Substitutions in a nanobody against a NIPSNAP domain protein

A histidine on a helix of the target lies among the residues facing this nanobody, offering a ring that can both pack and hydrogen-bond. The target is a NIPSNAP domain-containing protein from Neorhizobium, possibly just one domain of it. All structures and binding outcomes here are computed, not measured.

Target: MNDTITQLATVGPYDLRIYDVLEGEMETLLQVLAELALPMMPEYGIMPVGFWTEETAERLFQISSYSRLEDVQSNWDRFHADPRWQEGLARIRQDRVIVKKVETVLLRGLDSLPSAGSCEAATGGCL

Starting nanobody: EVQLVESGGGLVQAGGSLRLSCVASGIDISDHDMAWYRQPPGNERDWVATIRPSSTTYADSVKGRFTVSRDNAKNTLYLQMNSLEPEDTATYYCWDNTLGIWGQGTLVTVSS

Co-folded model of the target and the binder:
């Protein structure tokens, strides 16, 4: 066991979504997520792992998993096209804008961390 | 005040072309997920195309005929529609998915 690779959790494809939230609108965004988005996401193959906020309430972070990396964009496209999302968002936000930007970073899960001197990779290498 | 305003709709003969514009005001949309939808008379709203900073996607019914693009200097989203068919007759809407905002729509009528 001297060259043990550290075993990590599930390696399914992930994305990180970062919501830039307008001042005073974090509670509104959390309502949208809890009442509208979270119940719908699994229907579209979007499997939330977790949600986090900054202490300043300026940003919200969401990590989700998917069956395949190539499904991420199409799953969100189908989700956003659902009238329940579009009409429900309008109902909750009323005439206000709640986020000003959403960034998405596609993530590859790691199933292990390297032992000292044991790993060589061309791109996305050992951490 | 944040608004999306579509324009460029009108009457066009089958086989013709139109270019729709969606001008945003009150916020910069250069890195937003934006989409075009259309609502044919008496029918539900259908997705047409999506543009992201990194990609574009299209409904099968419009692939190869329609092109979505944006001009960040003008804060404007475009839909270039070529080889129009009567089935493309609809009110076309701009949607900002990041903001959750619709435009008011622009009518396209394709005559046979």
């Amino acid at each position: 066991m001297n060259d043990t690779i550290t075993q990590l959790a599930t390696v399914g494809p992930y994305d990180l979504r970062i919501y830039d939230v307008l001042e005073g609108e974090m509670e509104t965004l959390l309502q949208v997520l809890a009442e509208l988005a979270l119940p719908m996401m699994p229907e579209y193959g979007i499997m939330p792992v977790g949600f986090w906020t900054e202490e300043t309430a300026e940003r919200l972070f969401q990590i989700s998993s998917y069956s395949r990396l190539e499904d991420v964009q199409s799953n969100w496209d189908r989700f956003h096209a659902d009238p329940r999302w579009q009409e429900g968002l309008a109902r909750i936000r009323q005439d206000r804008v709640i986020v000003k930007k959403v960034e998405t970073v596609l993530l590859r899960g790691l199933d292990s961390l390297p032992s000292a001197g044991s790993c060589e990779a061309a791109t996305g290498g050992c951490l | 005040e944040v608004q999306l305003v579509e324009s460029g709709g009108g009457l066009v003969q089958a086989g013709g072309s139109l270019r729709l514009s969606c001008v945003a005001s009150g916020i910069d949309i250069s890195d937003h997920d934006m989409a075009w939808y259309r609502q044919p008379p008496g029918n539900e709203r259908d997705w047409v195309a999506t543009i992201r900073p990194s990609s574009t996607t299209y409904a099968d019914s419009v692939k190869g005929r329609f092109t979505v693009s944006r001009d960040n200097a003008k804060n404007t989203l475009y839909l270039q529609m070529n080889s129009l068919e009567p089935e493309d007759t609809a009110t076309y809407y701009c949607w900002d998915n990041t903001l959750g905002i619709w435009g008011q729509g622009t009518l396209v009528t394709v005559s046979s």

Numbering is sequential along each chain and follows no antibody scheme. The histidine is the target's His80, and the site runs from helices bearing Gln73, Asp77, Gln86 and Arg93, through a loop at Val97, to a strand bearing Lys100 and Lys101. Each mutant is made from, and compared with, the parent sequence, meaning the best design so far.

Mutant 1. Does the R52I variant, altered in CDR2, hold on to the target more tightly? Result: Seemingly not; its predicted grip loosens greatly. The binder's Arg52 packs against the target's Gln73 and forms a salt bridge with Asp77, whereas the mutant finds no dependable docking. Isoleucine has no polar group to offer the aspartate, which may explain the loss.

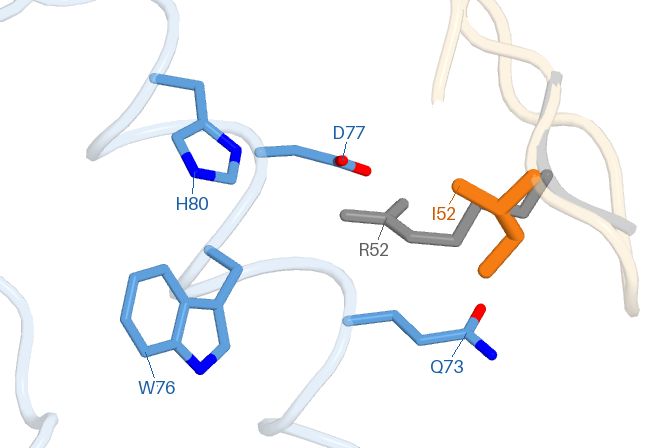
R52I laid onto the parent's pose, with the old side chain gray, the new one orange and the target's Gln73, Trp76, Asp77 and His80 blue. Here and below, any dashes link polar atoms that lie close in one sampled model; a bond that most other predictions lack is treated as absent in the text.

Mutant 2. Can you tell whether S54H, also in CDR2, improves affinity? Result: No, predicted affinity is steady. The binder's Ser54 only grazes the target's Gln73, and histidine makes no lasting contact, so little seems to be at stake here.

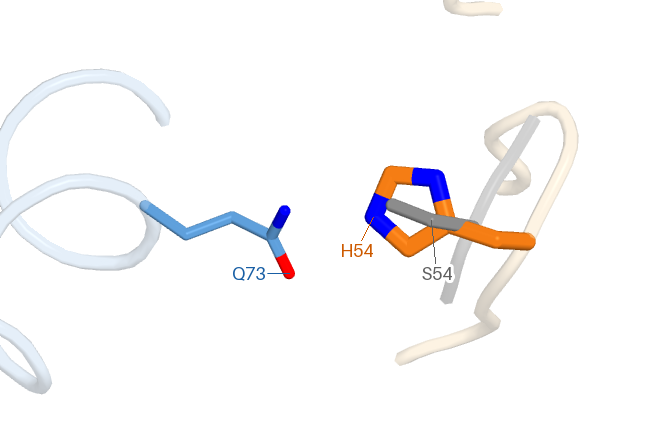
S54H beside the target's Gln73.

Mutant 3. Might G100A, in CDR3, be expected to bind more poorly? Result: Yes, much poorer binding is expected. The backbone of the binder's Gly100 hydrogen-bonds to the target's Arg93, and with alanine the model cannot place the binder reliably. The loop may need a bend that only glycine adopts easily, or may lack room for a methyl group.

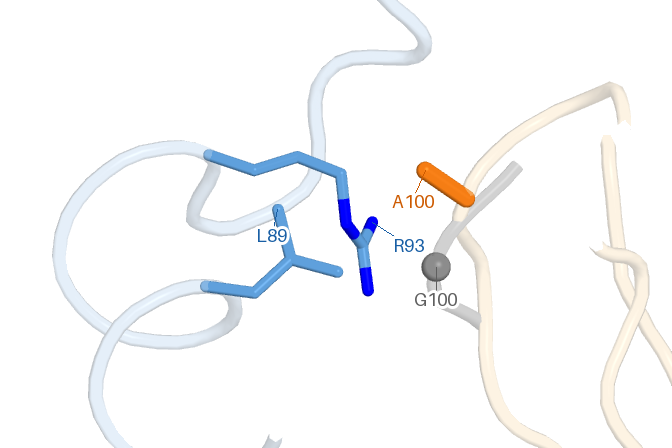
G100A with the target's Leu89 and Arg93.

Mutant 4. Does N97Y, in CDR3, damage binding? Result: It does; predicted binding suffers badly. The binder's Asn97 both packs against and hydrogen-bonds to the target's His80. Tyrosine leaves the complex uncertain, perhaps because its ring is too bulky for this spot.

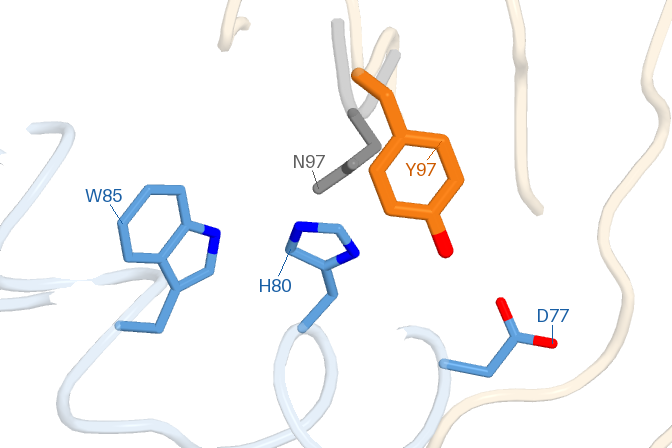
N97Y with the target's Asp77, His80 and Trp85.

Mutant 5. In your view, does D31Q, in CDR1, make the binder stick better? Result: No, it makes modelled binding worse. The binder's Asp31 lies against the target's Lys101 in a salt bridge, while glutamine just brushes that lysine. Losing the negative charge is a likely cause.

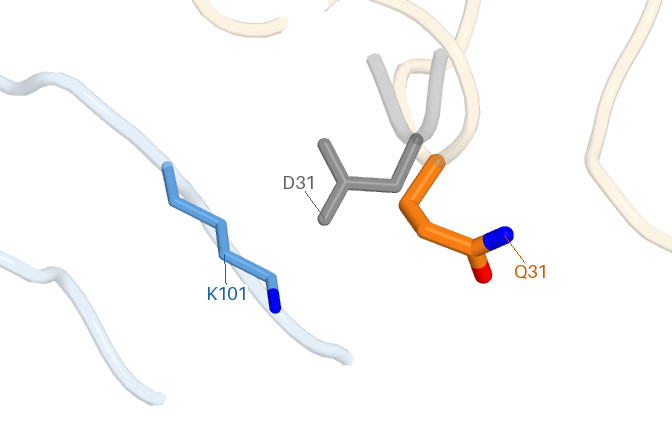
D31Q beside the target's Lys101.

Mutant 6. Is it true that D31L would leave binding unaffected? Result: No, binding is predicted to drop. Leucine cannot form the salt bridge and only skims the target's Lys101 and Val102. Elsewhere, the binder's Ile27 loses its packing on the target's Lys100, and the binder's Arg52 comes near the target's like-charged Arg17.

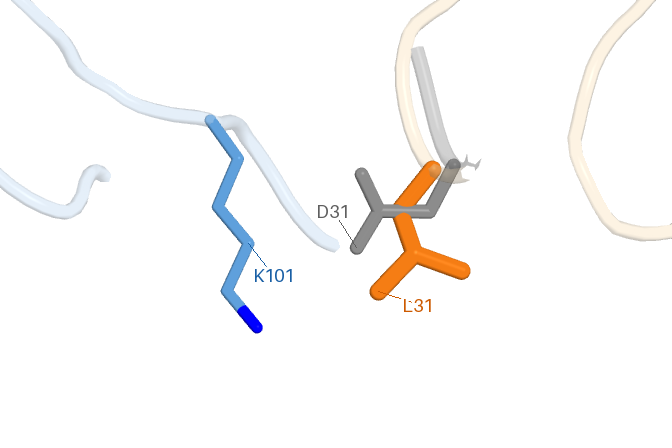
D31L beside the target's Lys101.

Mutant 7. Does the D31K variant grip the target more firmly? Result: Seemingly not; its computed grip is far looser. The salt bridge to the target's Lys101 gives way to no settled complex at all. Two facing positive charges would plausibly repel.

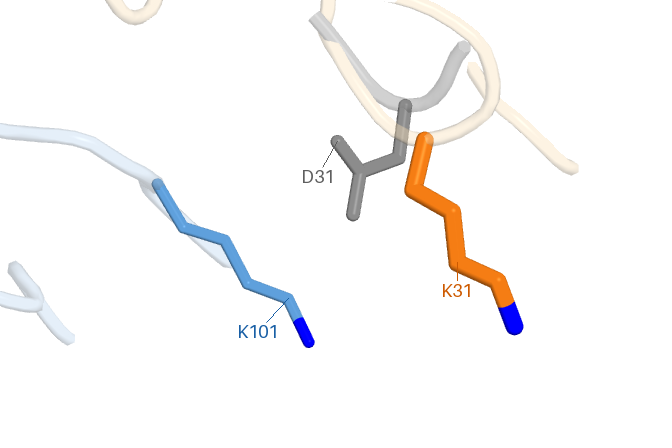
D31K beside the target's Lys101.

Mutant 8. Would you say that H32Y, in CDR1, improves affinity? Result: No, predicted affinity drops. The binder's His32 hydrogen-bonds to the backbone of the target's Lys100, and the mutant has no trustworthy docking. Tyrosine's polar group sits farther out than histidine's, so it probably cannot make the same bond.

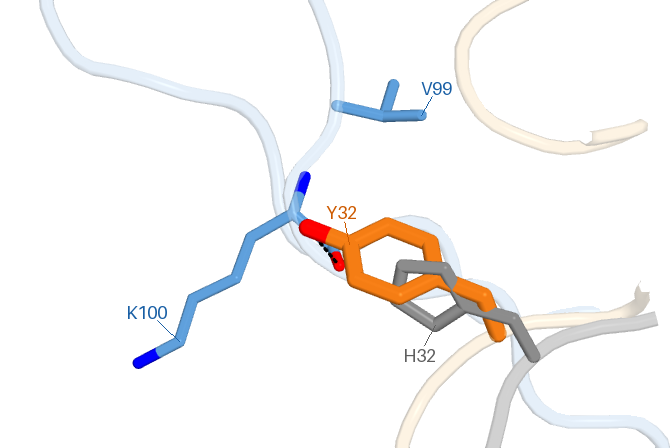
H32Y with the target's Val99 and Lys100.

Mutant 9. Might N97S be expected to weaken binding? Result: Yes, poorer binding is expected. Asparagine packs on and bonds to the target's His80, but with serine the binder's position becomes doubtful. Serine may be too small to cover the histidine ring.

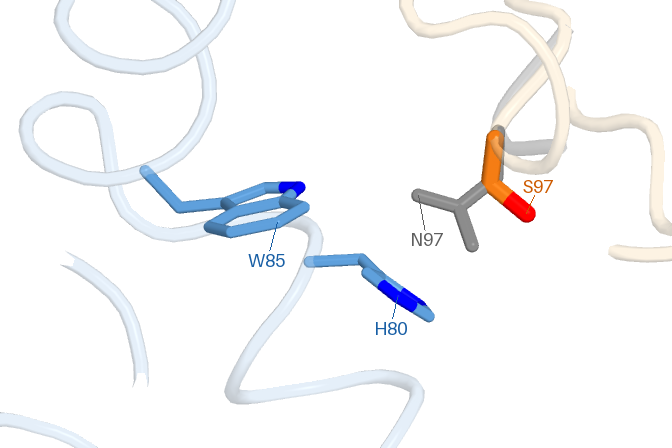
N97S with the target's His80 and Trp85.

Mutant 10. Does I101Q, in CDR3, harm binding? Result: It doesn't; modelled binding is stable. The binder's Ile101 rests on the target's Arg93, which glutamine hardly reaches, and the binder's Ile27 loses its contact with the target's Lys100. Neither contact appears essential, and the parent sequence stays as it is.

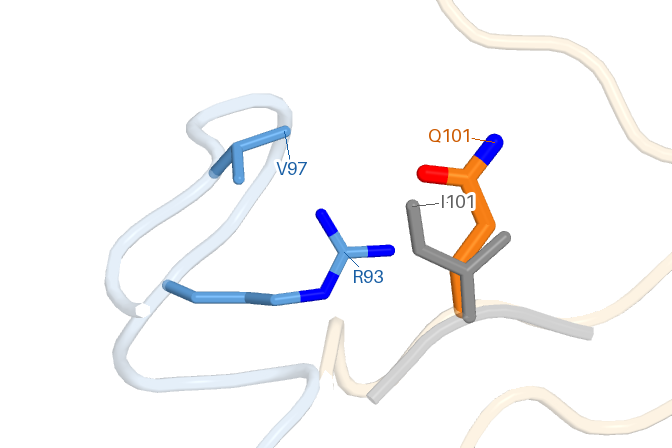
I101Q with the target's Arg93 and Val97.

Mutant 11. What do you think: does R52H make the binder stick better? Result: Yes, it improves predicted binding. Like arginine, the binder's His52 packs on the target's Gln73, but it meets Asp77 with a hydrogen bond instead of a salt bridge. Taken with R52I, this suggests that a polar partner for Asp77 matters more than a full charge. The compact ring may also be easier to hold in place. R52H joins the parent sequence.

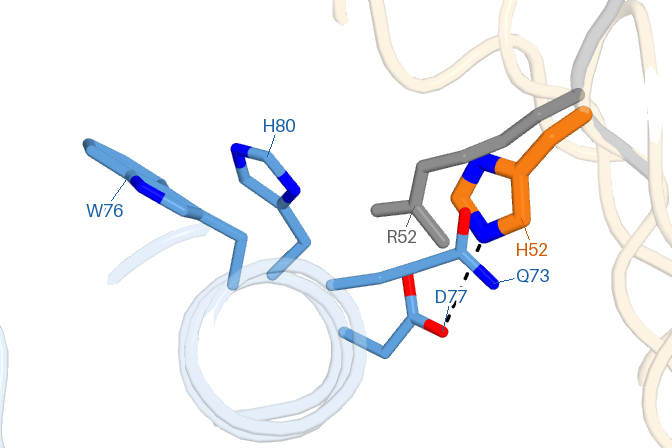
R52H with the target's Gln73, Trp76, Asp77 and His80.

Mutant 12. Is it true that D31E would leave binding unchanged? Result: Yes, the prediction is essentially unaffected. Glutamate makes only glancing contact with the target's Lys101, where aspartate forms a salt bridge. Keeping the negative charge nearby may be enough to compensate. The parent sequence keeps Asp31.

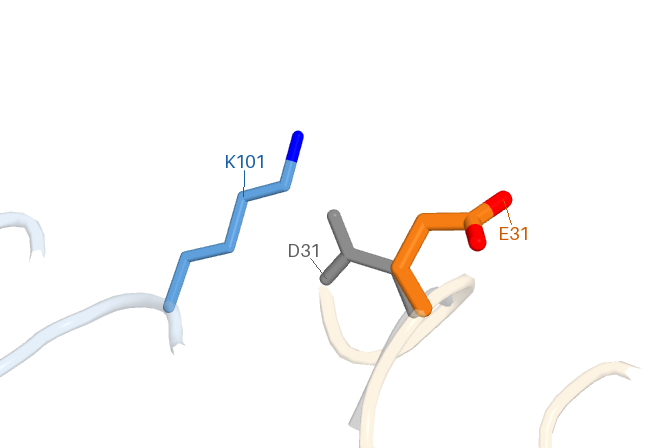
D31E beside the target's Lys101.

Mutant 13. Does the D31N variant hold the target more tightly? Result: Seemingly not; its predicted grip weakens sharply. Asparagine has aspartate's shape without the charge that pairs with the target's Lys101, and no reliable complex emerges. This again points to charge, although the contacts do not explain why it fares worse than glutamine or leucine.

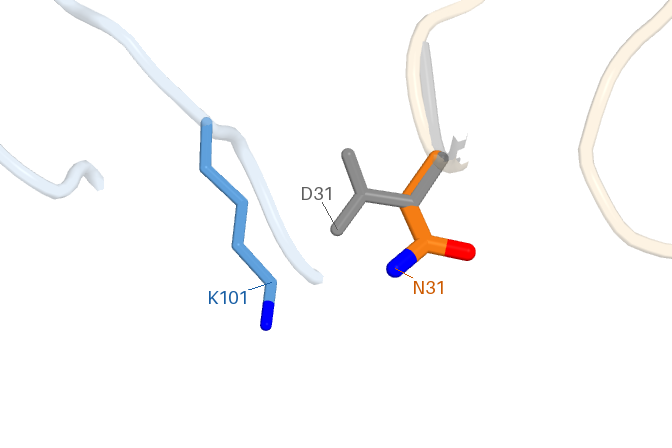
D31N laid onto the parent's pose, beside the target's Lys101.

Mutant 14. Can you tell whether L99T, in CDR3, improves affinity? Result: Yes, computed affinity improves. In the current parent, the binder's Leu99 lightly touches the target's Arg93, Val97 and Val99, whereas threonine settles against Val97. A shorter, branched side chain may fit this loop more snugly. The parent sequence now carries R52H+L99T.

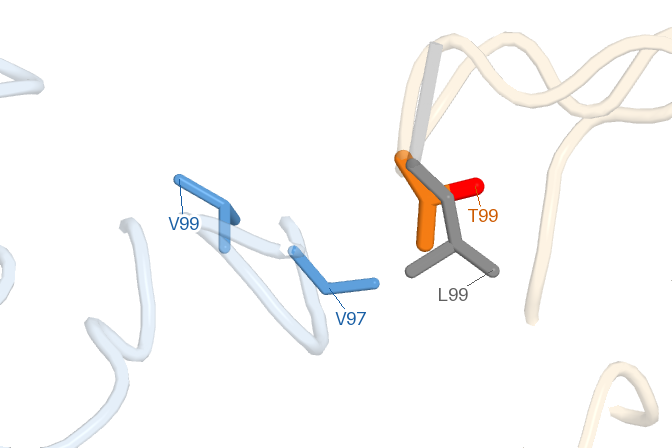
L99T with the target's Val97 and Val99.

Mutant 15. Might T50Y, in CDR2, be expected to bind more poorly? Result: Yes, weaker binding is expected. The binder's Thr50 scarcely meets the target's Asp77, while tyrosine packs against it. The binder's His52 gains a hydrogen bond to the target's Gln73 as the binder's Ser55 loses its own, and the binder's Asn97 gains bonds to the target's His80 and Trp85. The contacts do not clearly explain the decline, and they show that more of them need not mean a better design.

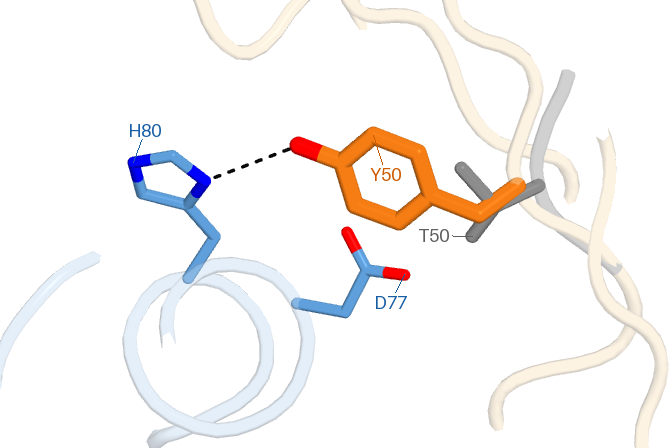
T50Y with the target's Asp77 and His80.

Mutant 16. Does W95H, in CDR3, damage binding? Result: It doesn't; predicted binding holds steady. The binder's Trp95 packs on the target's Gln86, and histidine keeps no consistent contact. Meanwhile the binder's Thr50 gains packing and Thr57 a hydrogen bond, both with the target's Asp77, which may offset the loss. Trp95 stays in the parent sequence.

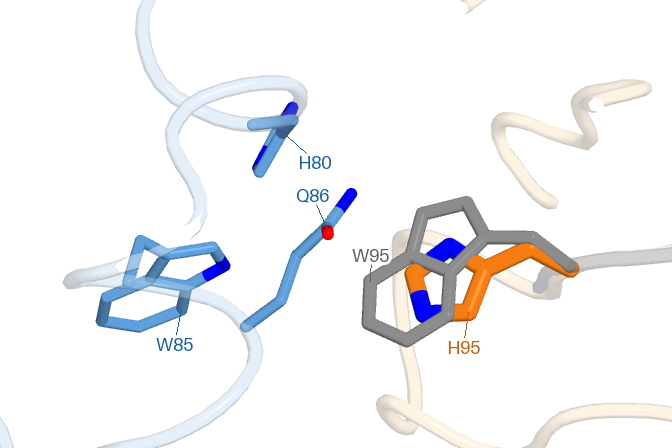
W95H with the target's His80, Trp85 and Gln86.

Mutant 17. In your view, does D31E make the R52H+L99T parent stick better? Result: No, it makes modelled binding worse. Here the binder's Asp31 only grazes the target's Lys101, while glutamate forms a salt bridge with it, and the binder's His52 gains a hydrogen bond to the target's Gln73. These gains leave the drop unexplained. The same substitution is neutral in mutant 12, so its effect seems to depend on the parent.

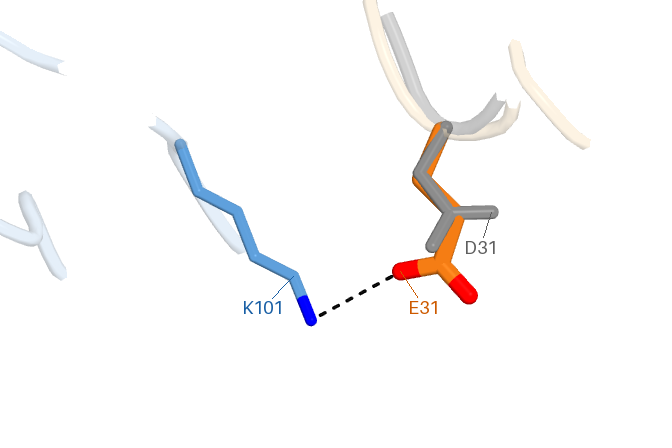
D31E in the R52H+L99T parent, beside the target's Lys101.

Mutant 18. Is it true that T50D would leave binding unaffected? Result: No, binding is predicted to fall steeply. The binder's Thr50 sits just within reach of the target's Asp77, and the mutant yields no credible docking. Repulsion between two neighboring carboxylates is a likely reason.

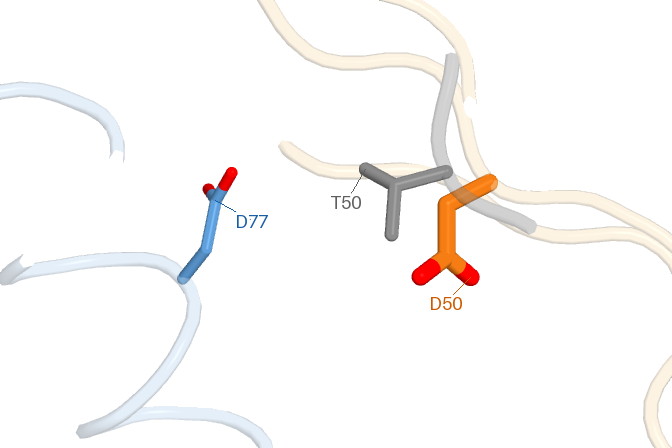
T50D beside the target's Asp77.

Mutant 19. Does the N97V variant hold on to the target more tightly? Result: Seemingly yes; its predicted grip tightens. In this parent, the binder's Asn97 packs on the target's His80 without the earlier hydrogen bond, and valine keeps that packing. A nonpolar side chain of similar size may suit the ring better than an amide with no partner. That also fits tyrosine being too large and serine too small, although both are tested in the starting design. N97V is kept.

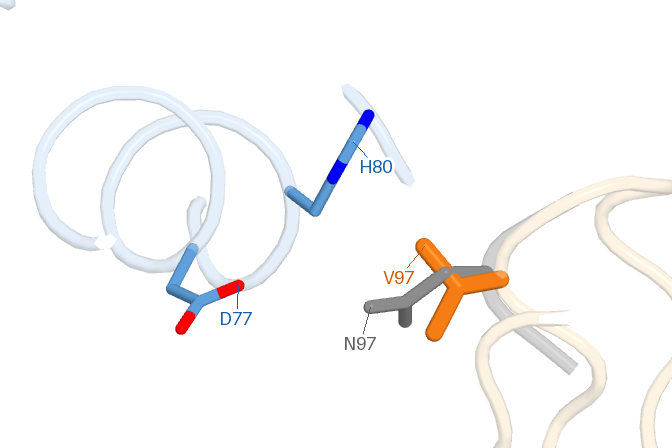
N97V with the target's Asp77 and His80.

The best design overall is R52H+N97V+L99T. It is predicted to bind far better than the starting nanobody, and its interface is modelled with confidence.

Final nanobody: EVQLVESGGGLVQAGGSLRLSCVASGIDISDHDMAWYRQPPGNERDWVATIHPSSTTYADSVKGRFTVSRDNAKNTLYLQMNSLEPEDTATYYCWDVTTGIWGQGTLVTVSS

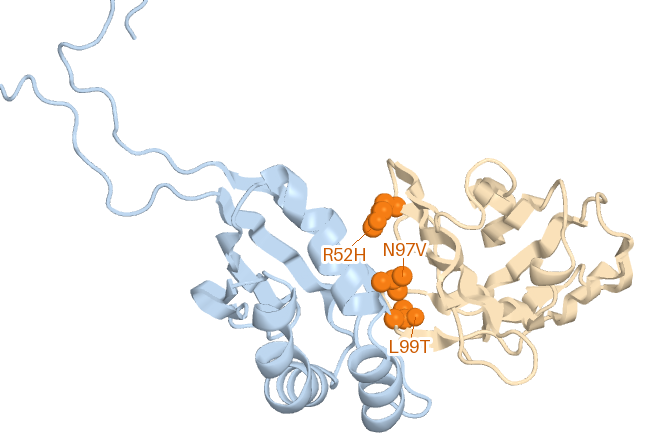
The whole final complex, with the target pale blue, the binder pale orange and the side chains that differ from the start as orange spheres.

What does this target want from a binder? Along its helices, the predictions favor histidine at binder position 52, packing on the target's Gln73 and bonding to Asp77, and a compact nonpolar valine at 97 against the target's His80. They favor glycine at binder position 100, whose backbone bonds to the target's Arg93, and a short, branched threonine at 99 against the target's Val97. At the strand, they favor aspartate at binder position 31 for the target's Lys101 and histidine at 32 for the backbone of Lys100.

The binder's Val2, Ile27, Tyr37, Ser55, Thr98 and Trp102 also contact the target, but no substitution tests them. Positions 54, 95 and 101 each tolerate the one change tried. In the binder, the predictions argue against a neutral or positive residue at 31, tyrosine at 32, an acidic or bulky residue at 50, isoleucine at 52, a very large or very small side chain at 97, and even a methyl group at 100.